# Reshaping an antibody interface against a Kazal-like domain

The target is a Kazal-like domain-containing protein from Bacteroidota: MKRILIAALCFLLCQATCKETSQCKGEPQPDCACTMQYDPVCGCDGKTYGNACSAACAGVKKWTAGECP

The starting binder is an antibody Fv, with heavy and light variable domains: VH: EVQLVESGAEVKKPGSSVKVSCKASGDTFSNSGISWVRQAPGQGLEWMGGIDPINGDTNYAQKFQGRVTITADESTSTAYMELSSLRSEDTAVYYCARVQFLESSGGRVLPVMDVWGQGTTVTVSS VL: QSALTQPASVSGSLGQSVTISCTGSSSDVGRYKFVSWYQQHPGKAPNLMIYDSTRASGVSNRFSGSKSGNTASLTISGLQAEDEADYYCSSVKKGSDYVFGGGTKLTVL

Predicted starting complex, target first:
């Protein structure tokens, strides 16, 4: 396999990873303002966030109530 | 960097109130939570309550509900804790602490008390 | 009486290891929960050491945190004299309801 084909495979894997991230995670918001209220949510990225606002600030698009299992 | 500086020691009579201040210096006050934790002589740490200065939301431990009032003044970067109807059992060191979300290696974004004031000694005696 | 139970005291010799336990309910320490650890030297404010299993910034790698079932553990290896202090575990429930353990006095022999 030539370097061009290996590079194309890495690009395709990156696109798949980026698409999965885009479905769950977008751009973090640097000027986001949230309380430190503990009202946890489980983000679609598998992380527990302290509250929905902080999850959204990190770019998480979907979550469920409570800590991640 | 953030520092929390509390008001000076107080001596109070039973039945009175005390108001302890906690001034934040350095970083943004409104982007943190502020908790109050007390410690009676020879005893452990006891969480009393906290506030989010950004919107004034408060939470109080059930034990102190009705006796404690926590406020914040964003213009002076100062939080206050007022404890009313003082008893000798309220003799303690009163700490303020900054609450922040930190990410753990296990992928959890967690609230912690990462910066503490020096403590304010309140003595309640007749 | 605390919802988090710690031994009142533990001791260890210089250079040895000790483990301080923190036991609570499943809603305080259990499967989906986490515990933070604070160190307090006499006359000083508490200092954050561990949150979940992560060391706070500037904390020596001699300190480690772990959890099994409803018990969190703080392990201090290579004991040094300055490790002699009180240690508190803490947890938080939804609604910002924080709780501390009763504290453990560590004596370095």
């Amino acid at each position: 396999m030539k370097r061009i084909l290996i590079a194309a495979l890495c690009f395709l894997l990156c696109q798949a990873t980026c698409k999965e991230t885009s479905q769950c995670k977008g751009e973090p918001q640097p000027d986001c303002a949230c309380t430190m209220q503990y009202d946890p949510v489980c983000g679609c990225d598998g992380k527990t966030y302290g509250n929905a606002c902080s999850a959204a600030c990190a770019g998480v698009k979907k979550w469920t109530a409570g800590e991640c299992p | 960097e953030v520092q929390l500086v509390e008001s000076g020691a107080e001596v109070k009579k039973p039945g009175s109130s005390v108001k302890v201040s906690c001034k934040a210096s350095g970083d943004t006050f409104s982007n943190s939570g502020i908790s109050w934790v007390r410690q009676a002589p020879g005893q452990g740490l006891e969480w009393m309550g906290g506030i989010d200065p950004i919107n004034g939301d408060t939470n109080y431990a059930q034990k102190f509900q009705g006796r404690v009032t926590i406020t914040a003044d964003e213009s002076t970067s100062t939080a206050y804790m007022e404890l009313s109807s003082l008893r000798s059992e309220d003799t303690a060191v009163y700490y303020c602490a900054r609450v922040q979300f930190l990410e753990s290696s296990g992928g959890r974004v967690l609230p912690v008390m990462d910066v503490w004031g020096q403590g304010t000694t309140v003595t309640v005696s007749s | 009486q605390s919802a988090l139970t710690q031994p009142a005291s533990v001791s260890g010799s210089l250079g040895q290891s000790v483990t301080i336990s923190c036991t609570g309910s499943s809603s305080d320490v259990g499967r989906y929960k986490f515990v933070s650890w604070y160190q307090q030297h006499p006359g000083k404010a508490p200092n954050l050491m561990i949150y979940d299993s992560t060391r706070a910034s500037g904390v020596s790698n001699r300190f480690s945190g772990s959890k099994s079932g409803n018990t969190a553990s703080l392990t201090i290896s290579g004991l040094q004299a300055e490790d002699e202090a009180d240690y508190y575990c803490s947890s938080v429930k939804k609604g910002s309801d924080y709780v501390f353990g009763g504290g453990t006095k560590l004596t370095v022999l």

Numbering runs sequentially along each chain rather than following an antibody scheme. All structures and effects on binding described here come from computational prediction, not laboratory measurement.

The site is mostly loop. The heavy chain meets target Thr35 and Met36, and its CDR-H3 loop runs along the target strand from Lys47 to Tyr49. The light chain gathers around target Tyr38 and reaches the acidic Asp39 and Glu67. Each variant is built on, and compared with, the current lead, meaning the best design so far.

## CDR-H3 at the strand and CDR-H2 at the loop

Heavy Gly107Glu replaces a glycine whose backbone hydrogen-bonds to that of target Thr48. Introduced into the starting design, it produces a predicted gain in binding and is carried forward. The backbone bond persists and no new contact appears. A negative charge may suit nearby target Lys47, but the contacts alone do not explain the gain.

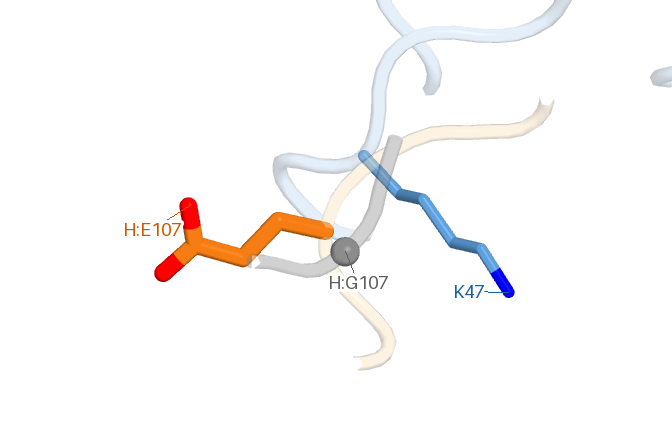
Heavy Gly107Glu beside target Lys47, with the old side chain gray, the new one orange and target residues blue. The close-ups each come from a single predicted structure, whose polar contacts are dashed; only those that persist from model to model count as bonds in the text.

Heavy Asp52Leu changes a residue that rests against target Thr35 and hydrogen-bonds to the backbone of target Met36. This variant is predicted to bind the target far worse, and it is set aside. No reliable bound arrangement emerges. Leucine's side chain cannot form hydrogen bonds, and in these surroundings it may gain nothing in exchange.

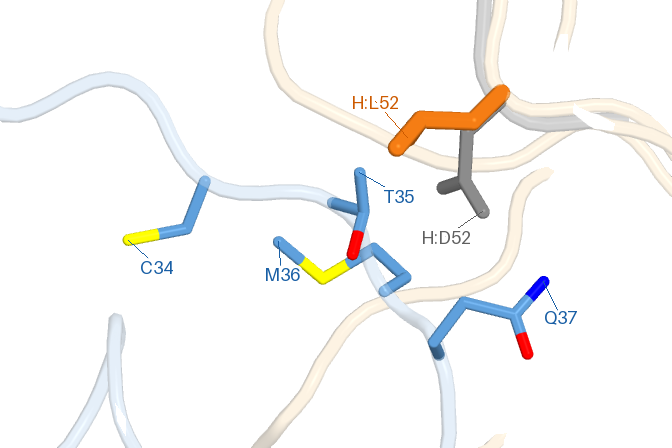
Heavy Asp52Leu overlaid on the earlier design's pose, with target Cys34, Thr35, Met36 and Gln37.

## Around target Tyr38 and Glu67

Heavy Pro111Trp comes with light Phe34Tyr, Val92Ile and Lys93Tyr. The first three original residues press against target Tyr38, while the lysine only grazes it. Predicted binding moves sharply downward, so the lead stands. The complex cannot be modelled with confidence. Enlarging several neighbors of one ring may crowd it, though no single mutation can be blamed.

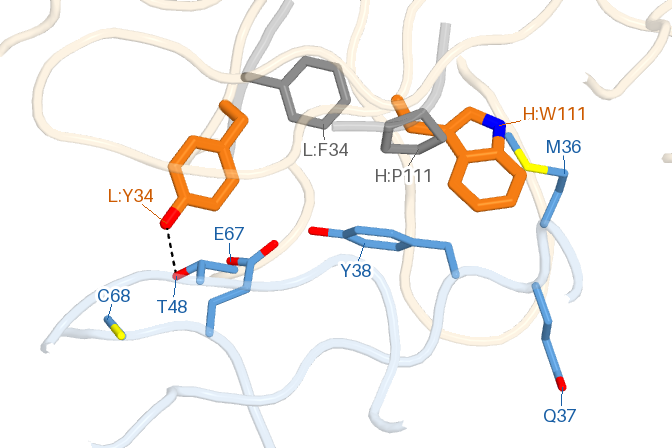
Heavy Pro111Trp and light Phe34Tyr, with target residues including Met36, Tyr38 and Glu67.

Next, heavy Asp52Tyr joins light Tyr32Arg, Val92Trp and Ser96Glu. In the current lead, heavy Asp52 holds target Thr35 and Met36, light Tyr32 touches target Glu67, and light Val92 and Ser96 meet target Tyr38 through packing and a hydrogen bond, respectively. In this binder, the combination greatly reduces predicted binding and is dropped. Its placement on the target is uncertain, so lost hydrogen bonds and excess bulk are only possible explanations.

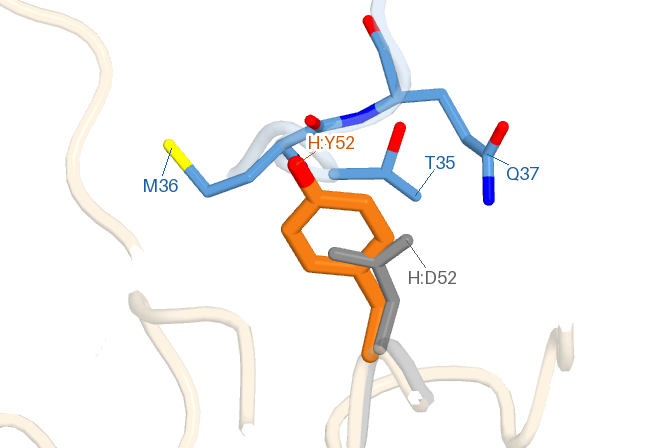
Heavy Asp52Tyr overlaid on the earlier design's pose, with target Thr35, Met36 and Gln37.

Light Lys33Gly removes a side chain that lies against target Glu67. Engineered into the current lead, it loosens modelled binding and is not kept. Glycine hardly reaches the glutamate, which forms a salt bridge with heavy Arg108. That new pairing apparently fails to make up for the lost packing, or for a more flexible loop.

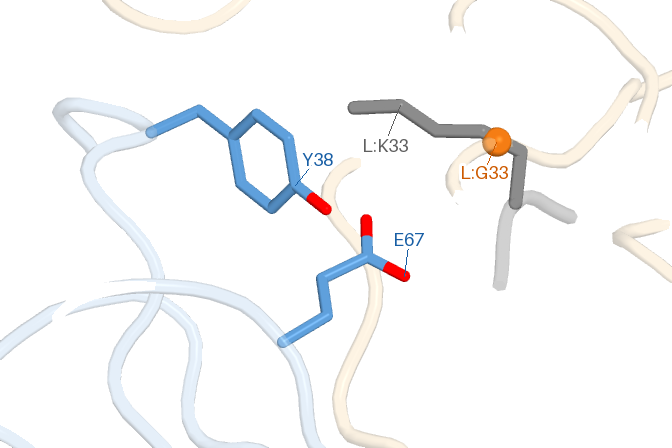
Light Lys33Gly with target Tyr38 and Glu67.

## Along target Thr48 and Tyr49

Heavy Val109Tyr alters a residue that contacts target Tyr49 and pairs its backbone with target Thr48 and Gly50. Introduced into the current lead, it produces a gain in computed binding and is retained alongside heavy Glu107. The tyrosine keeps the Thr48 bond and the Tyr49 contact, although the Gly50 bond disappears. An aromatic ring probably offers target Tyr49 a broader surface than valine does.

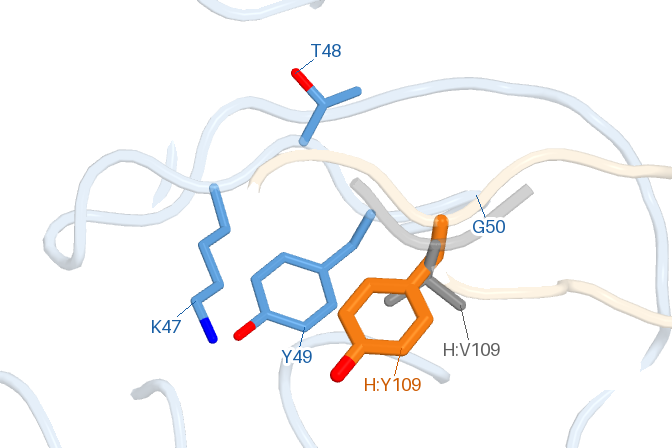
Heavy Val109Tyr with target Lys47, Thr48, Tyr49 and Gly50.

Heavy Ser30Phe, Ile54Thr and Tyr109Arg are combined with light Tyr32Ala. Beforehand, heavy Ser30 skims target Cys34, heavy Ile54 covers target Ala33 through Thr35, heavy Tyr109 lies along the strand, and light Tyr32 meets target Pro69. This variant is expected to bind far worse, leaving the lead unchanged. It yields no trustworthy pose, but disturbing several packing surfaces at once is a plausible cause.

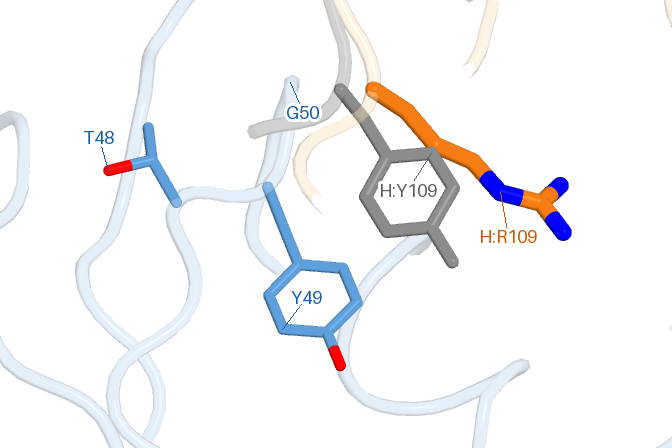
Heavy Tyr109Arg overlaid on the earlier design's pose, with target Thr48, Tyr49 and Gly50.

## Around target Met36

Heavy Val99Ala shortens a side chain that sits against target Met36. The predicted direction for binding is downward, and valine stays in the lead. Alanine scarcely reaches the methionine, suggesting that it leaves a gap in this setting. Farther away, light Tyr32 loses target Pro69, and light Lys33 and Lys94 lose their respective salt bridges with target Glu67 and Asp39.

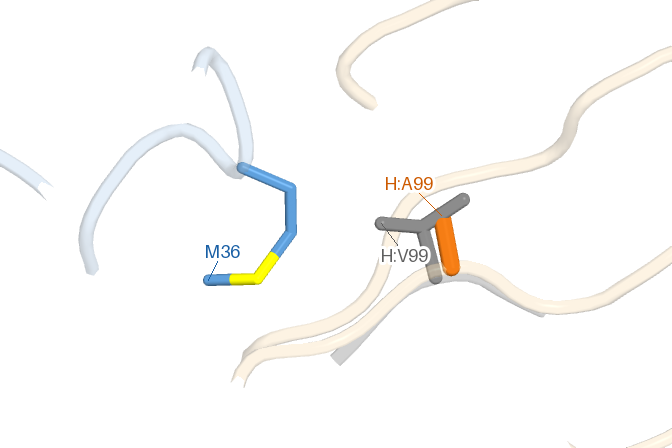
Heavy Val99Ala with target Met36.

Heavy Gly33Val adds a side chain where glycine only brushes target Met36. In this binder, it greatly reduces predicted binding and is discarded. There is no dependable structure to inspect. Valine branches right next to the backbone and may fit poorly among the present neighbors.

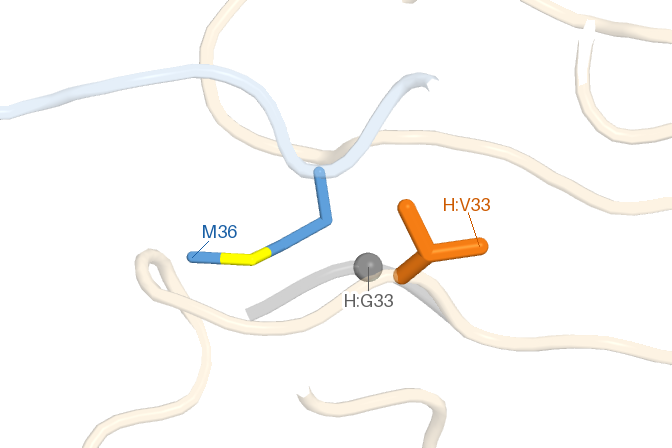
Heavy Gly33Val with target Met36.

Heavy Val99Met lengthens the side chain already touching target Met36. Engineered into the current lead, it loosens modelled binding severely and is not adopted. The new methionine still contacts Met36, and heavy Arg108 gains a salt bridge with target Glu67. However, light Lys33 loses its own bridge to that residue, heavy Ile54 leaves target Thr35, and light Tyr32 leaves target Pro69. Accommodating the longer chain may shift the wider interface.

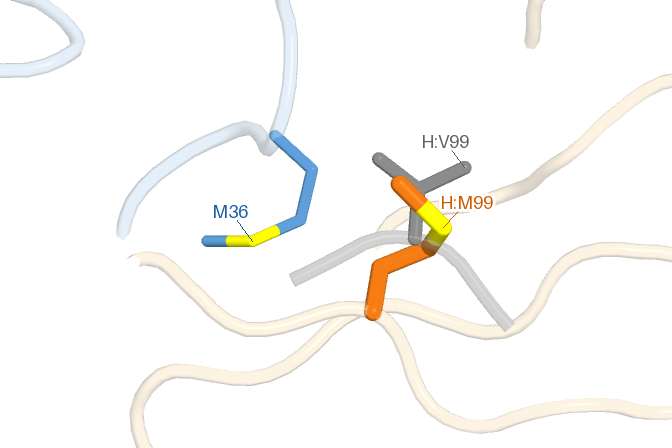
Heavy Val99Met with target Met36.

## The strand and the rim

Heavy Ser32Ala and Tyr109Ala accompany light Tyr32His and Gly95Asn. In the lead, heavy Ser32 grazes target Met36, heavy Tyr109 engages target Thr48 and Tyr49, light Tyr32 touches target Pro69, and light Gly95 pairs backbones with target Tyr38. Introduced together, the mutations produce a large predicted loss in binding, and none is kept.

The backbone bonds survive, while new hydrogen bonds run from light His32 to the target backbone at Cys68, and from heavy Asn31 to target Cys32 and Cys34. Heavy Ala109, however, no longer contacts target Tyr49. That loss may outweigh the added bonds, although this variant does not isolate it.

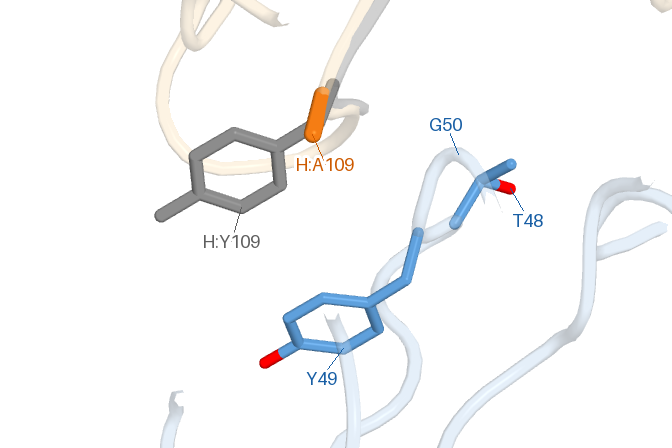
Heavy Tyr109Ala with target Thr48, Tyr49 and Gly50.

Heavy Asn59Tyr changes a residue in marginal contact with target Gln37. This variant is predicted to bind about the same, and the lead keeps asparagine. Tyrosine makes equally little contact, so its extra surface probably goes unused.

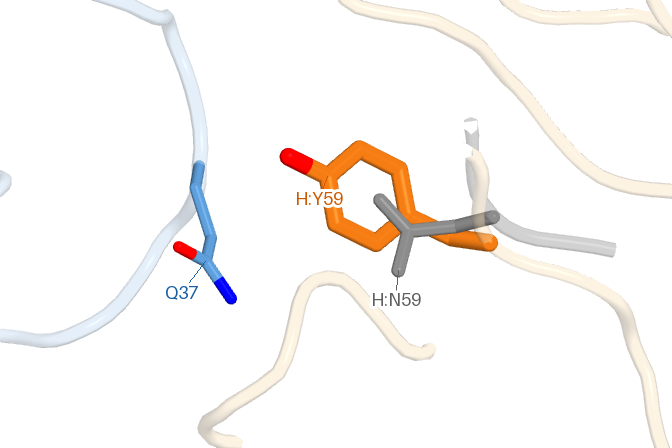
Heavy Asn59Tyr with target Gln37.

## The heavy chain from target Ser54 to Ala33

Heavy Phe101Glu replaces a ring nestled among target Met36, Gly50, Asn51 and Ser54. Computed binding heads steeply downward, so phenylalanine remains. Glutamate still touches target Met36 and forms hydrogen bonds to target Ser54 and the Gly50 backbone. These probably cannot repay the lost ring packing and the cost of pulling a charge away from water.

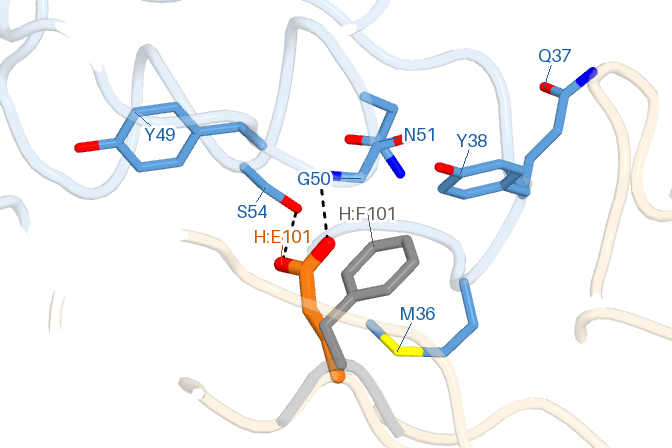
Heavy Phe101Glu with target residues including Met36, Gly50, Asn51 and Ser54.

Heavy Phe101Leu, Glu107Gly and Tyr109Val are tested with light Tyr32Pro. They replace the same nestled ring, two residues bonded to target Thr48 (the tyrosine also covering target Tyr49), and a contact with target Pro69. In this binder, the set strongly reduces expected binding and is left behind. The pose is too uncertain to read, though removing three aromatic side chains could cost considerable packing.

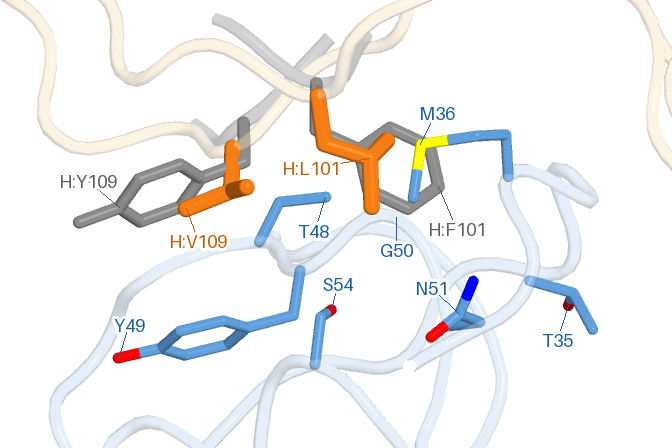
Heavy Phe101Leu and Tyr109Val, with target residues including Met36, Thr48, Tyr49 and Ser54.

Another variant combines heavy Gly33Tyr, Asp52Leu, Val99Ala and Glu107Gly. In the lead, heavy Gly33 brushes target Met36, heavy Asp52 contacts target Thr35 and bonds to the Met36 backbone, heavy Val99 rests against target Met36, and heavy Glu107 pairs with target Thr48. Engineered into the current lead, these mutations tighten predicted binding, and all are carried forward.

Heavy Tyr33 now covers target Thr35 and Met36, heavy Leu52 spans target Ala33 through Thr35, and heavy Ala99 contacts target Met36. Heavy Gly107 keeps its backbone bond. Elsewhere, heavy Asp57 gains contact with target Thr35, heavy Glu103 settles against target Lys47, and heavy Arg108 forms a salt bridge with target Glu67. Heavy Ile54 releases target Ala33 and Thr35, and light Tyr32 releases target Pro69.

Heavy Asp52Leu and Val99Ala each weaken predicted binding alone, so context evidently matters. Perhaps the new tyrosine fills space that alanine opens while leucine completes a nonpolar surface, but the individual contributions cannot be separated.

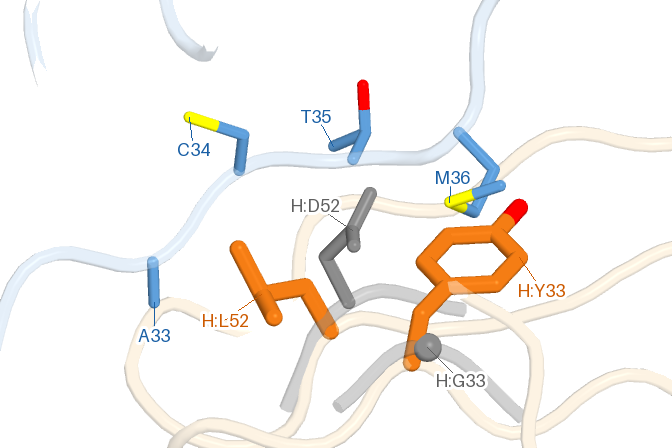
Heavy Asp52Leu and Gly33Tyr, with the earlier binder overlaid on the variant's pose beside target Ala33, Cys34, Thr35 and Met36.

## The whole interface

This last variant is the best design overall: VH: EVQLVESGAEVKKPGSSVKVSCKASGDTFSNSYISWVRQAPGQGLEWMGGILPINGDTNYAQKFQGRVTITADESTSTAYMELSSLRSEDTAVYYCARAQFLESSGGRYLPVMDVWGQGTTVTVSS VL: QSALTQPASVSGSLGQSVTISCTGSSSDVGRYKFVSWYQQHPGKAPNLMIYDSTRASGVSNRFSGSKSGNTASLTISGLQAEDEADYYCSSVKKGSDYVFGGGTKLTVL

It carries heavy Gly33Tyr, Asp52Leu, Val99Ala and Val109Tyr, with heavy position 107 back to glycine and the light chain unchanged. Its interface is modelled with confidence, and it is predicted to bind far better than the starting design.

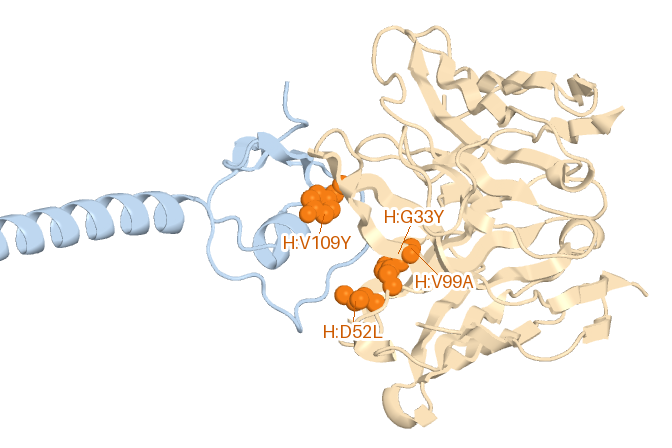
The whole final complex, with the target pale blue, the binder pale orange and side chains that differ from the start as orange spheres.

The predictions favor a fitted, largely nonpolar surface over target Ala33 through Met36, supplied here by heavy Tyr33, Leu52 and Ala99 as a set. They also favor aromatic rings at heavy 101, between target Met36 and Ser54, and at heavy 109, against target Tyr49. Heavy 107 and 109 hold target Thr48 through their backbones, and light Tyr98 bonds to the backbone of target Met36. Around this core, charges are complementary: heavy Glu103 faces target Lys47, heavy Arg108 faces target Glu67, and light Lys94 faces target Asp39.

The same predictions argue against a negative charge at heavy 101, stripping the side chain from light Lys33, or enlarging heavy Pro111, light Phe34 and their neighbors around target Tyr38 all at once. At heavy 33, 52 and 99, every lone mutation tried lowers predicted binding, so these positions are best designed together.